The starting design was a 65-residue minibinder that lay against a LacI family DNA-binding transcriptional regulator from Micrococcales. Every structure and every effect described here was computed rather than measured.

Target sequence: MSPSSARRVPGLDSVYSDNLSGAQAATRHLLNLGHRRVVFLANPQTDGYLERQKGFVTVMKEAGLTPEIQPSAYSRTQAARDIGPLLDHADRPTAIFAHNDQSALGVLDAIAARGMRAPSDISVVGYDNTSASTPPGIALTTVDIHAQDLGRTAAEKALQRLTEPGAPTIDVASEPTLIVRGTTGPPPHAA

Starting binder sequence: MYLYIELDNDEFDGFGSDTPIAAEVELDEDLDDEKIEKLKEIFKQFNMKVEIVSEEEFKKLEKEL

This is the structural model for those sequences.
């Protein structure tokens, strides 16, 4: 049984972000801008990130497009390394959806190292809306998981469980929000 | 008592702005050690890590979030 399946086991409390919905919103944003060749930079190590990948794949398939997956990891440095070869091809993607903000920063590093710019050459979307996404020189389009609200809800429900061990099982999902900033725009050949 | 909460990620056990989920909570009452351990176990079910932090540490983390 995978870790994300354990969150849904009857008899266990769960408090989480709806990664499927958030990834779908991020992917639809790119398609609505006119992108058709989009690569998802993946981290297959946790069920939460696998749900983000699933959200990407679902939207791409619904649009009749090929979902392209580049496996990677959590590390910013590894993300830059893994996306690099794709950027070196003449038939490079016009948009990259990285599984989280750190990986997105790695993608931006790889873009800059090649003399390119986001969004004019390649659009980039991250995930989590961490403090790393907000500096004006970064201005990363990302998905806000509402981390403070999620943590406060988790604390409230955990304290309730401590005082009322027999209380009904809870399952609280938070709906994430796409935050459009400066790293996404129309593809270079907005056709 | 002050709690700092973040996602329990095997690749990233760090404390601070790089963490996917970061929240701070002030409790009305302090918990004893037994309740603190039970709390940590409940947070594990959420795939979250919780730290008990001083008021000074809490205020520093608030500015970073």
């Amino acid at each position: 049984m995978s870790p994300s399946s354990a969150r849904r086991v009857p008899g266990l409390d769960s408090v989480y972000s709806d990664n499927l919905s958030g990834a779908q919103a991020a992917t639809r944003h790119l398609l609505n801008l006119g992108h058709r060749r989009v690569v998802f930079l993946a981290n297959p190590q946790t069920d939460g990130y696998l749900e983000r990948q699933k959200g990407f794949v679902t939207v791409m398939k619904e649009a009749g497009l090929t979902p392209e997956i580049q496996p990677s990891a959590y590390s910013r440095t590894q993300a830059a390394r893994d996306i690099g070869p794709l950027l070196d091809h003449a038939d490079r993607p016009t948009a990259i959806f990285a599984h989280n903000d750190q990986s997105a920063l790695g993608v931006l590093d790889a873009i800059a190292a090649r003399g390119m710019r986001a969004p004019s050459d390649i659009s980039v979307v991250g995930y989590d809306n961490t403090s790393a996404s907000t500096p004006p020189g970064i201005a990363l389009t990302t998905v806000d998981i509402h981390a403070q609200d999620l943590g406060r809800t988790a604390a409230e429900k955990a304290l309730q469980r401590l005082t009322e061990p027999g209380a009904p099982t809870i399952d609280v999902a938070s709906e994430p929000t796409l935050i459009v900033r400066g790293t996404t725009g129309p593809p270079p050949h907005a056709a | 008592m002050y709690l700092y909460i973040e996602l329990d990620n095997d690749e990233f056990d760090g404390f601070g702005s790089d963490t996917p989920i970061a929240a701070e909570v002030e409790l009305d009452e302090d918990l004893d050690d037994e309740k603190i351990e039970k709390l940590k176990e409940i947070f594990k079910q959420f795939n979250m890590k919780v730290e008990i932090v001083s008021e000074e540490e809490f205020k520093k983390l608030e500015k970073e979030l």

The binder's first helix, two strands and nearby loops covered a target helix running from Ala147 to Leu162. Binder residues Leu39, Ile42, Phe43, Phe46 and Met48 formed a hydrophobic face over this stretch, while the loop carrying Glu11, Phe12 and Asp18 reached the target's Tyr74.

The first mutant, L39A, shortened a leucine in the binder's first helix that rested on target Ala158 and Leu162. It was predicted to associate far less readily than the starting design. No reliable bound arrangement emerged, which suggested that alanine was too small to complete the hydrophobic face.

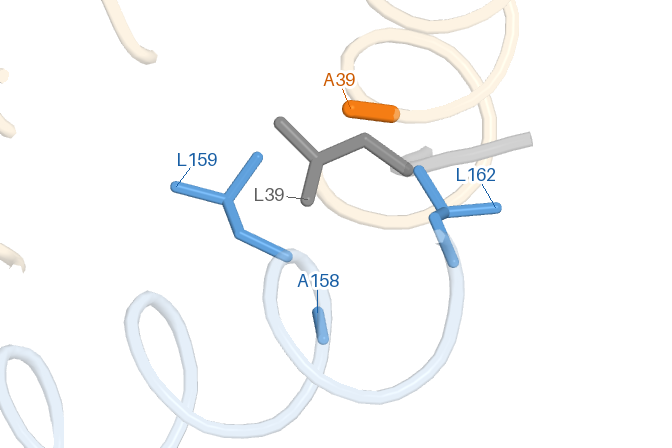
L39A beside target Ala158, Leu159 and Leu162, with the old side chain gray, the new one orange and target residues blue. Throughout, dashed lines are the polar contacts of just the one model drawn; a bond that most other predictions lack is treated as absent in the text.

I5Q/L39A combined that truncation with a mutation in the binder's first strand, where Ile5 lay over target Gly151. This mutant was dropped, its modelled binding being far worse than the starting design's. Again the binder could not be placed with confidence. Since L39A did this alone, the effect of glutamine remained unknown.

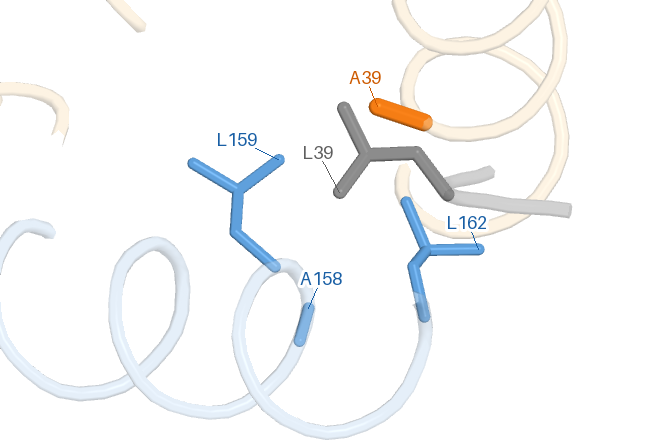
The L39A mutation of I5Q/L39A, with target Ala158, Leu159 and Leu162.

I21E put a charge on a binder loop where isoleucine had touched target Ala147 and Leu150. Swapping in glutamate gave a stronger predicted binder, which became the current lead. The binder shifted, bringing Glu21 against target Asp128 and Ile145. Its Leu7 gained target Ala147, its Glu24 backbone hydrogen-bonded to target Gln148, and its Ala23 left target Gly151. The gain may have come from this reseating and from the positive charge of the target's nearby Arg52.

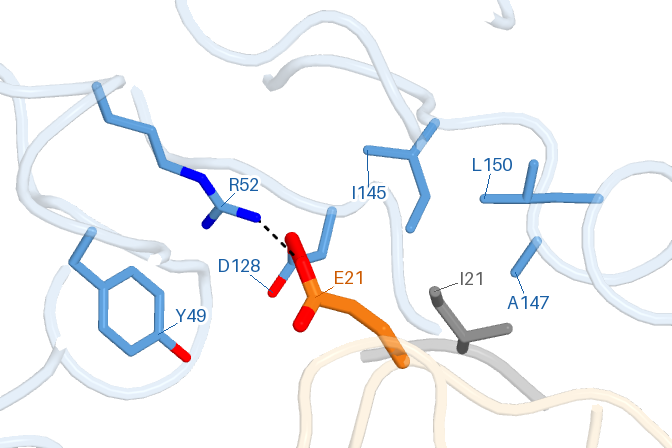
I21E among target Arg52, Asp128, Ile145, Ala147 and Leu150.

F46V removed a ring in the binder's first helix that spanned target Asp13, Ser14, Val15 and Ala154. The computed verdict was much poorer binding than that of the current lead. There was no dependable complex to inspect, but a short, branched valine probably could not bridge these two target segments, and it also suits a helix poorly.

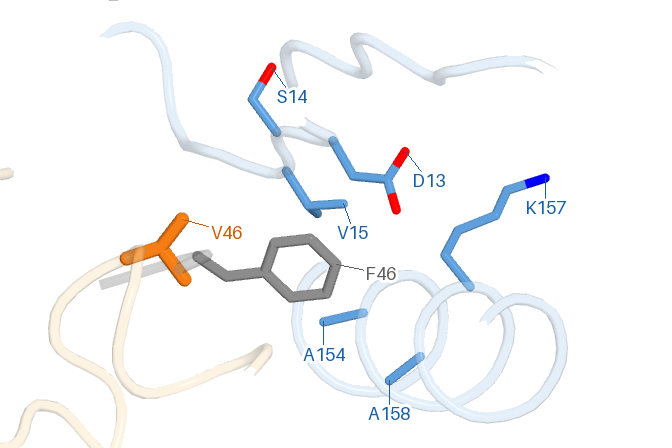
F46V laid onto the earlier design's pose, near target Asp13, Ser14, Val15 and Ala154.

E21Y replaced the binder's new glutamate, which lay against target Asp128 and Ile145. With this mutation, predicted affinity decreased, so glutamate stayed. Tyrosine only grazed target Ala147. Together with the isoleucine result, this suggested that the site preferred a carboxylate to uncharged bulk.

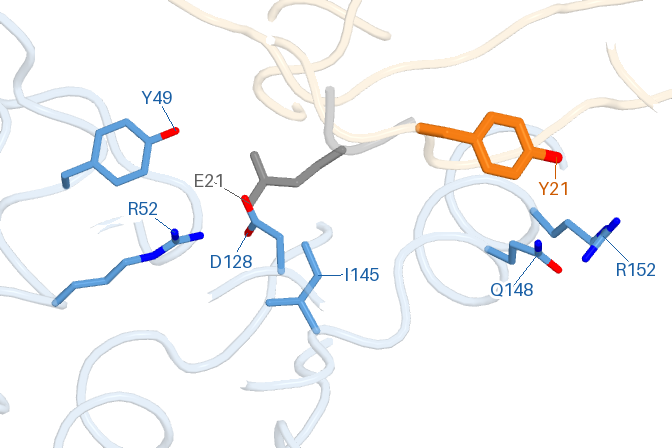
E21Y with target Tyr49, Arg52, Asp128 and Ile145.

F12L changed a binder loop residue that had no persistent target contact in the current lead. The mutation hardly altered modelled binding and was not kept. Leucine found no steady partner either, so the ring was apparently dispensable.

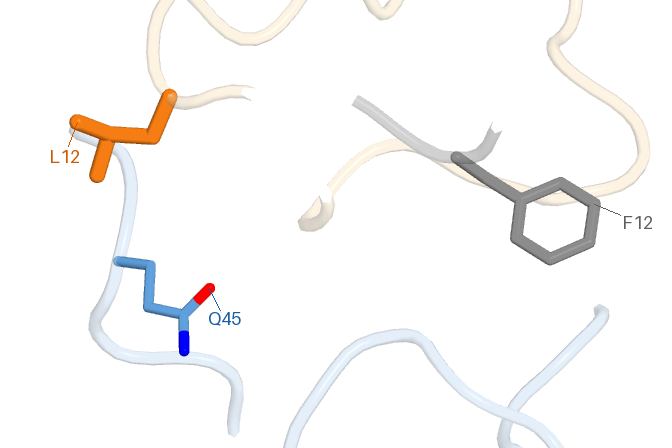
F12L near target Gln45, with the old binder laid onto the new pose.

L7Q placed an amide on a binder loop where leucine had pressed against target Ala147 and Leu150. The mutant was predicted to associate far less readily than the current lead. Glutamine made no lasting contact, probably because these nonpolar side chains offered nothing to replace its hydrogen bonds to water.

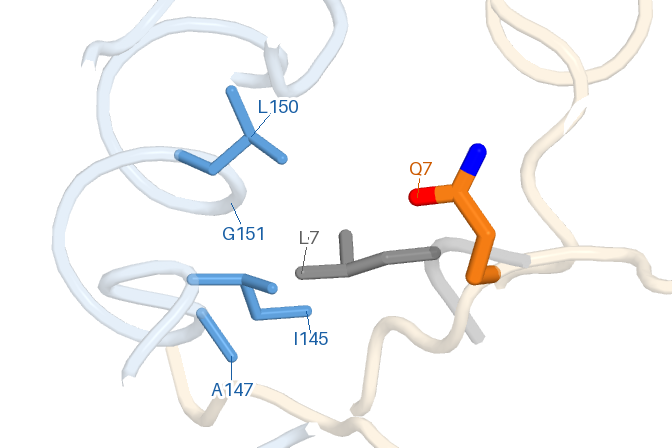
L7Q beside target Ile145, Ala147, Leu150 and Gly151.

F43L trimmed a residue in the binder's first helix that covered target Ala154, Ala155 and Ala158. It brought no real gain or loss in predicted binding, and phenylalanine stayed. Leucine still reached Ala154 and Ala158, although binder Met48 lost touch with target Val15. A sizeable aliphatic side chain therefore seemed sufficient for this alanine patch.

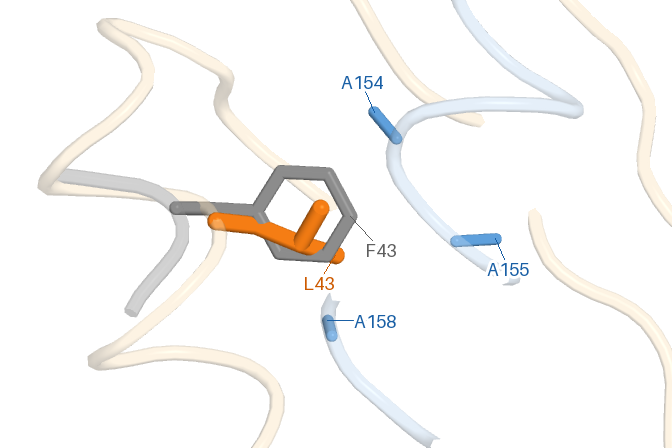
F43L over target Ala154, Ala155 and Ala158.

I42Y enlarged the neighbouring binder residue, which fitted against target Ala158, Arg161 and Leu162. Introducing tyrosine left a far weaker binder in the prediction. No trustworthy placement was found, possibly because the long, rigid ring could not fit where the two helices met.

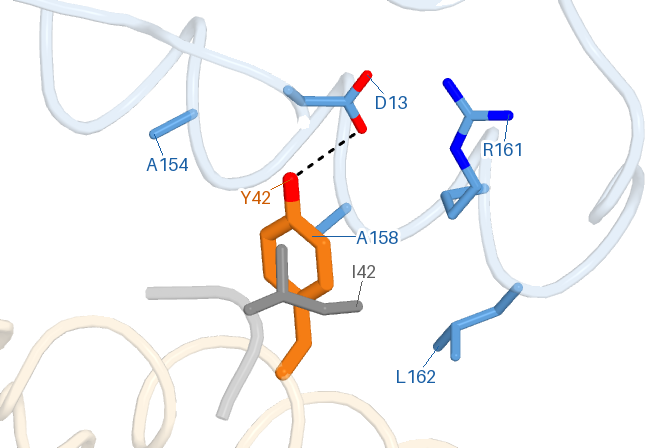
I42Y with target Ala158, Arg161 and Leu162.

D8E/I42V shortened that same isoleucine and lengthened binder Asp8, a loop residue that had brushed target Tyr49 and Arg52. Taken together, the mutations were computed to bind the target worse, and neither was kept. Glu8 formed a hydrogen bond to target Asn19 and a salt bridge to target Arg52, while Val42 retained only target Ala158. Lost packing may have outweighed the new polar contacts, though neither mutation was tried alone.

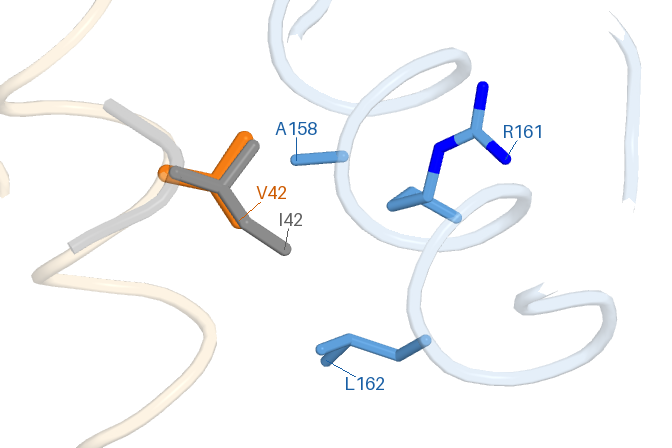
The I42V mutation of D8E/I42V, with target Ala158, Arg161 and Leu162.

E24D shortened a residue in the binder's second strand whose backbone hydrogen-bonded to target Gln148. Expected affinity stayed about where it was, and the current lead was unchanged. Aspartate kept the backbone bond and added another hydrogen bond to Gln148, but binder Val25 lost target Ala155. These small changes may have cancelled.

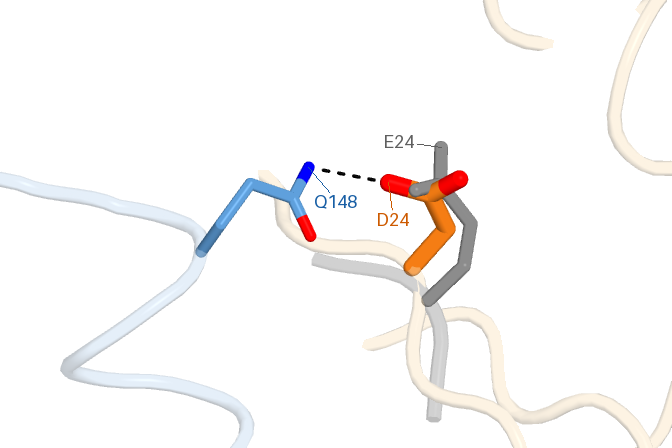
E24D next to target Gln148.

M48L introduced a branched side chain into a binder loop where methionine touched target Val15, Leu150 and Ala154. In this binder, the mutation sharply reduced predicted binding. The bound position became uncertain. As both residues are hydrophobic, methionine's reach and flexibility were probably what mattered.

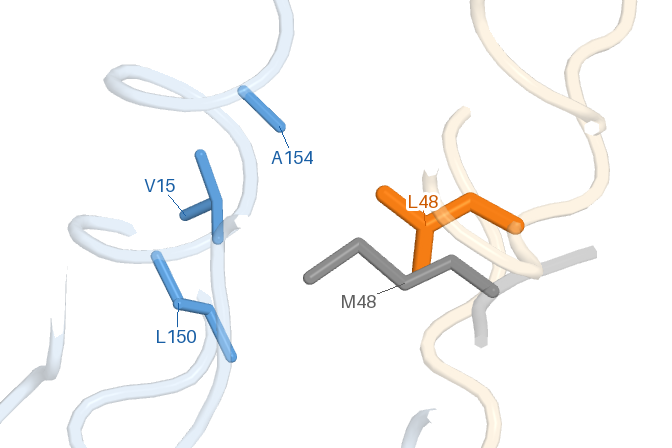
M48L among target Val15, Leu150 and Ala154.

E24V returned to the binder strand residue whose backbone bonded to target Gln148. The mutant was predicted to associate more readily and became the current lead. Valine preserved that bond and added no contact, while binder Val25 lost target Arg152, so the contacts did not explain the gain. Valine's preference for strands or the removal of a negative charge may have helped; aspartate had offered neither.

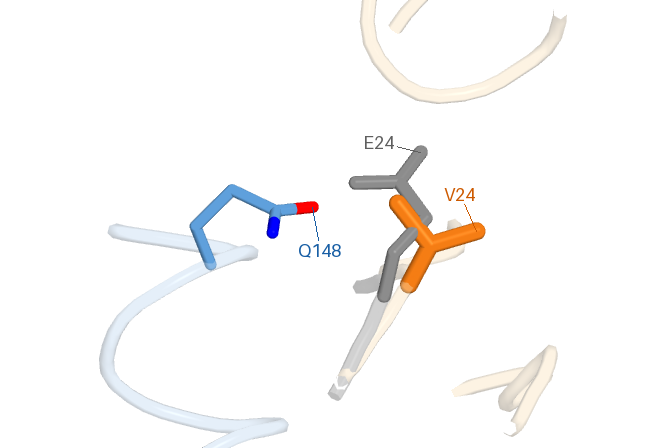
E24V next to target Gln148.

E11Q neutralized a binder loop residue that by now had no stable target partner. Modelled binding was essentially level, and the mutation was set aside. Glutamine merely skimmed target Thr46, suggesting that charge here mattered little.

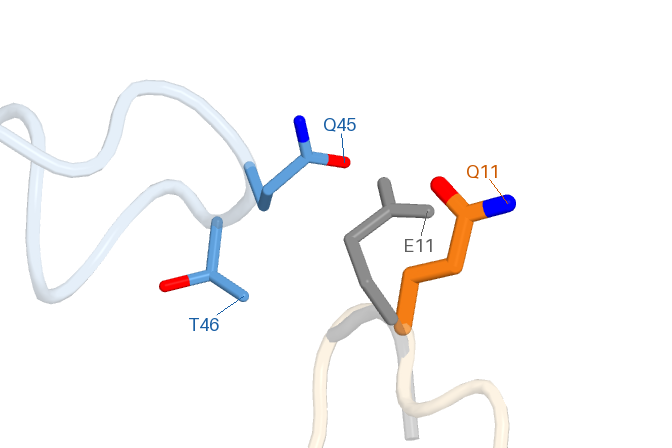
E11Q near target Gln45 and Thr46.

F15S removed a ring from the same binder loop, again at a position without consistent target contact. Substituting serine left an about equally good predicted binder, and phenylalanine was retained. Serine also stayed free of the target, and the backbone hydrogen bond from binder Thr19 to target Tyr74 disappeared, apparently at little cost.

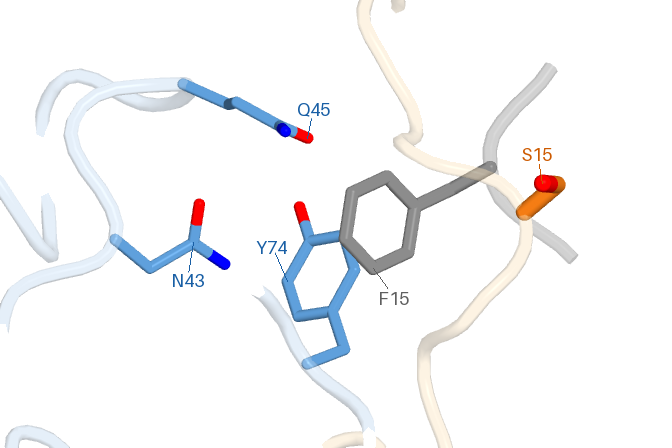
F15S near target Asn43, Gln45 and Tyr74.

F46M/E64R altered both binder helices. Phe46 had covered target Asp13, Ser14, Val15 and Ala154, while the backbone of Glu64 hydrogen-bonded to target Ser131. The upshot was better computed binding, and the pair entered the current lead. Met46 kept target Asp13 and Ala154, and Arg64 kept the backbone bond. Binder Thr19 lost its bond to target Tyr74, and binder Met48 lost target Leu150. These contacts did not account for the improvement. Methionine's adaptability or the binder's reduced negative charge might have contributed, but neither mutation could be credited separately.

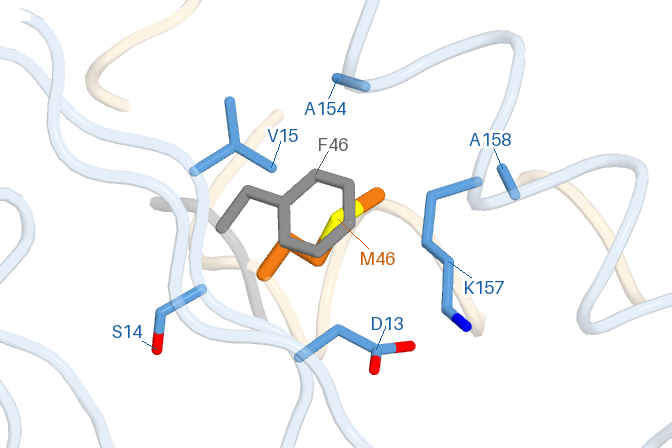
The F46M mutation of F46M/E64R, with target Asp13, Ser14, Val15 and Ala154.

D8P/M46R replaced binder Asp8, now in glancing contact with target Gly48, and binder Met46, which lay on target Asp13 and Ala154. With these mutations, predicted affinity fell steeply, and both were discarded. No convincing complex was obtained. Proline may have distorted the loop, or arginine may have forced a charge into the hydrophobic face; their effects could not be separated.

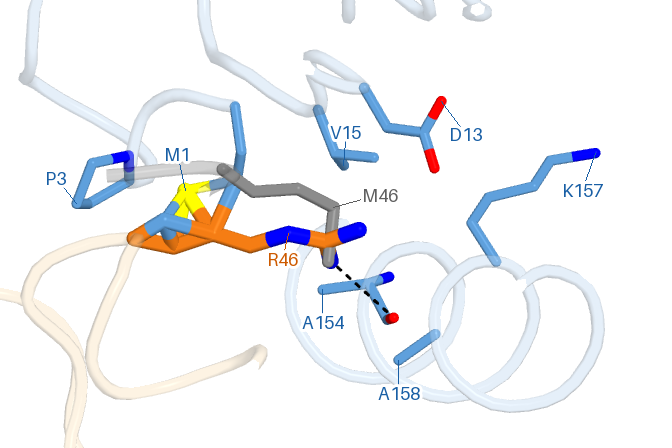
The M46R mutation of D8P/M46R, with target Asp13, Val15, Ala154 and Lys157.

The best design overall was I21E/E24V/F46M/E64R, which had a confidently modelled interface and was predicted to bind far better than the starting design.

Final binder sequence: MYLYIELDNDEFDGFGSDTPEAAVVELDEDLDDEKIEKLKEIFKQMNMKVEIVSEEEFKKLEKRL

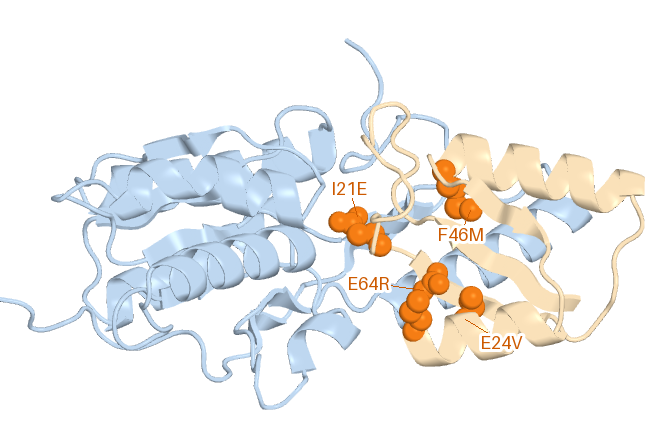
The whole final complex, with the target pale blue, the binder pale orange and the I21E/E24V/F46M/E64R side chains as orange spheres.

The predictions chiefly favored a well-fitted hydrophobic cover for the target helix from Ala147 to Leu162. On the binder, this meant leucine at positions 7 and 39, isoleucine at 42, phenylalanine or leucine at 43, a large nonpolar residue such as methionine or phenylalanine at 46, and flexible methionine at 48. Beside this face they favored binder Glu21, which in the final complex formed a salt bridge with target Arg52 despite the like charge of target Asp128 nearby. They also favored binder Val24, whose backbone bonded to target Gln148. Binder Arg64 was supported only in company with Met46, while loop positions 11, 12 and 15 tolerated the mutations tried.

The predictions disfavored small side chains at binder positions 39 and 46, a polar one at 7, tyrosine at 21 or 42, and even the conservative change to leucine at 48. Extra hydrogen bonds or a new salt bridge brought no predicted gain in the mutants where they came with lost packing at binder position 25 or 42.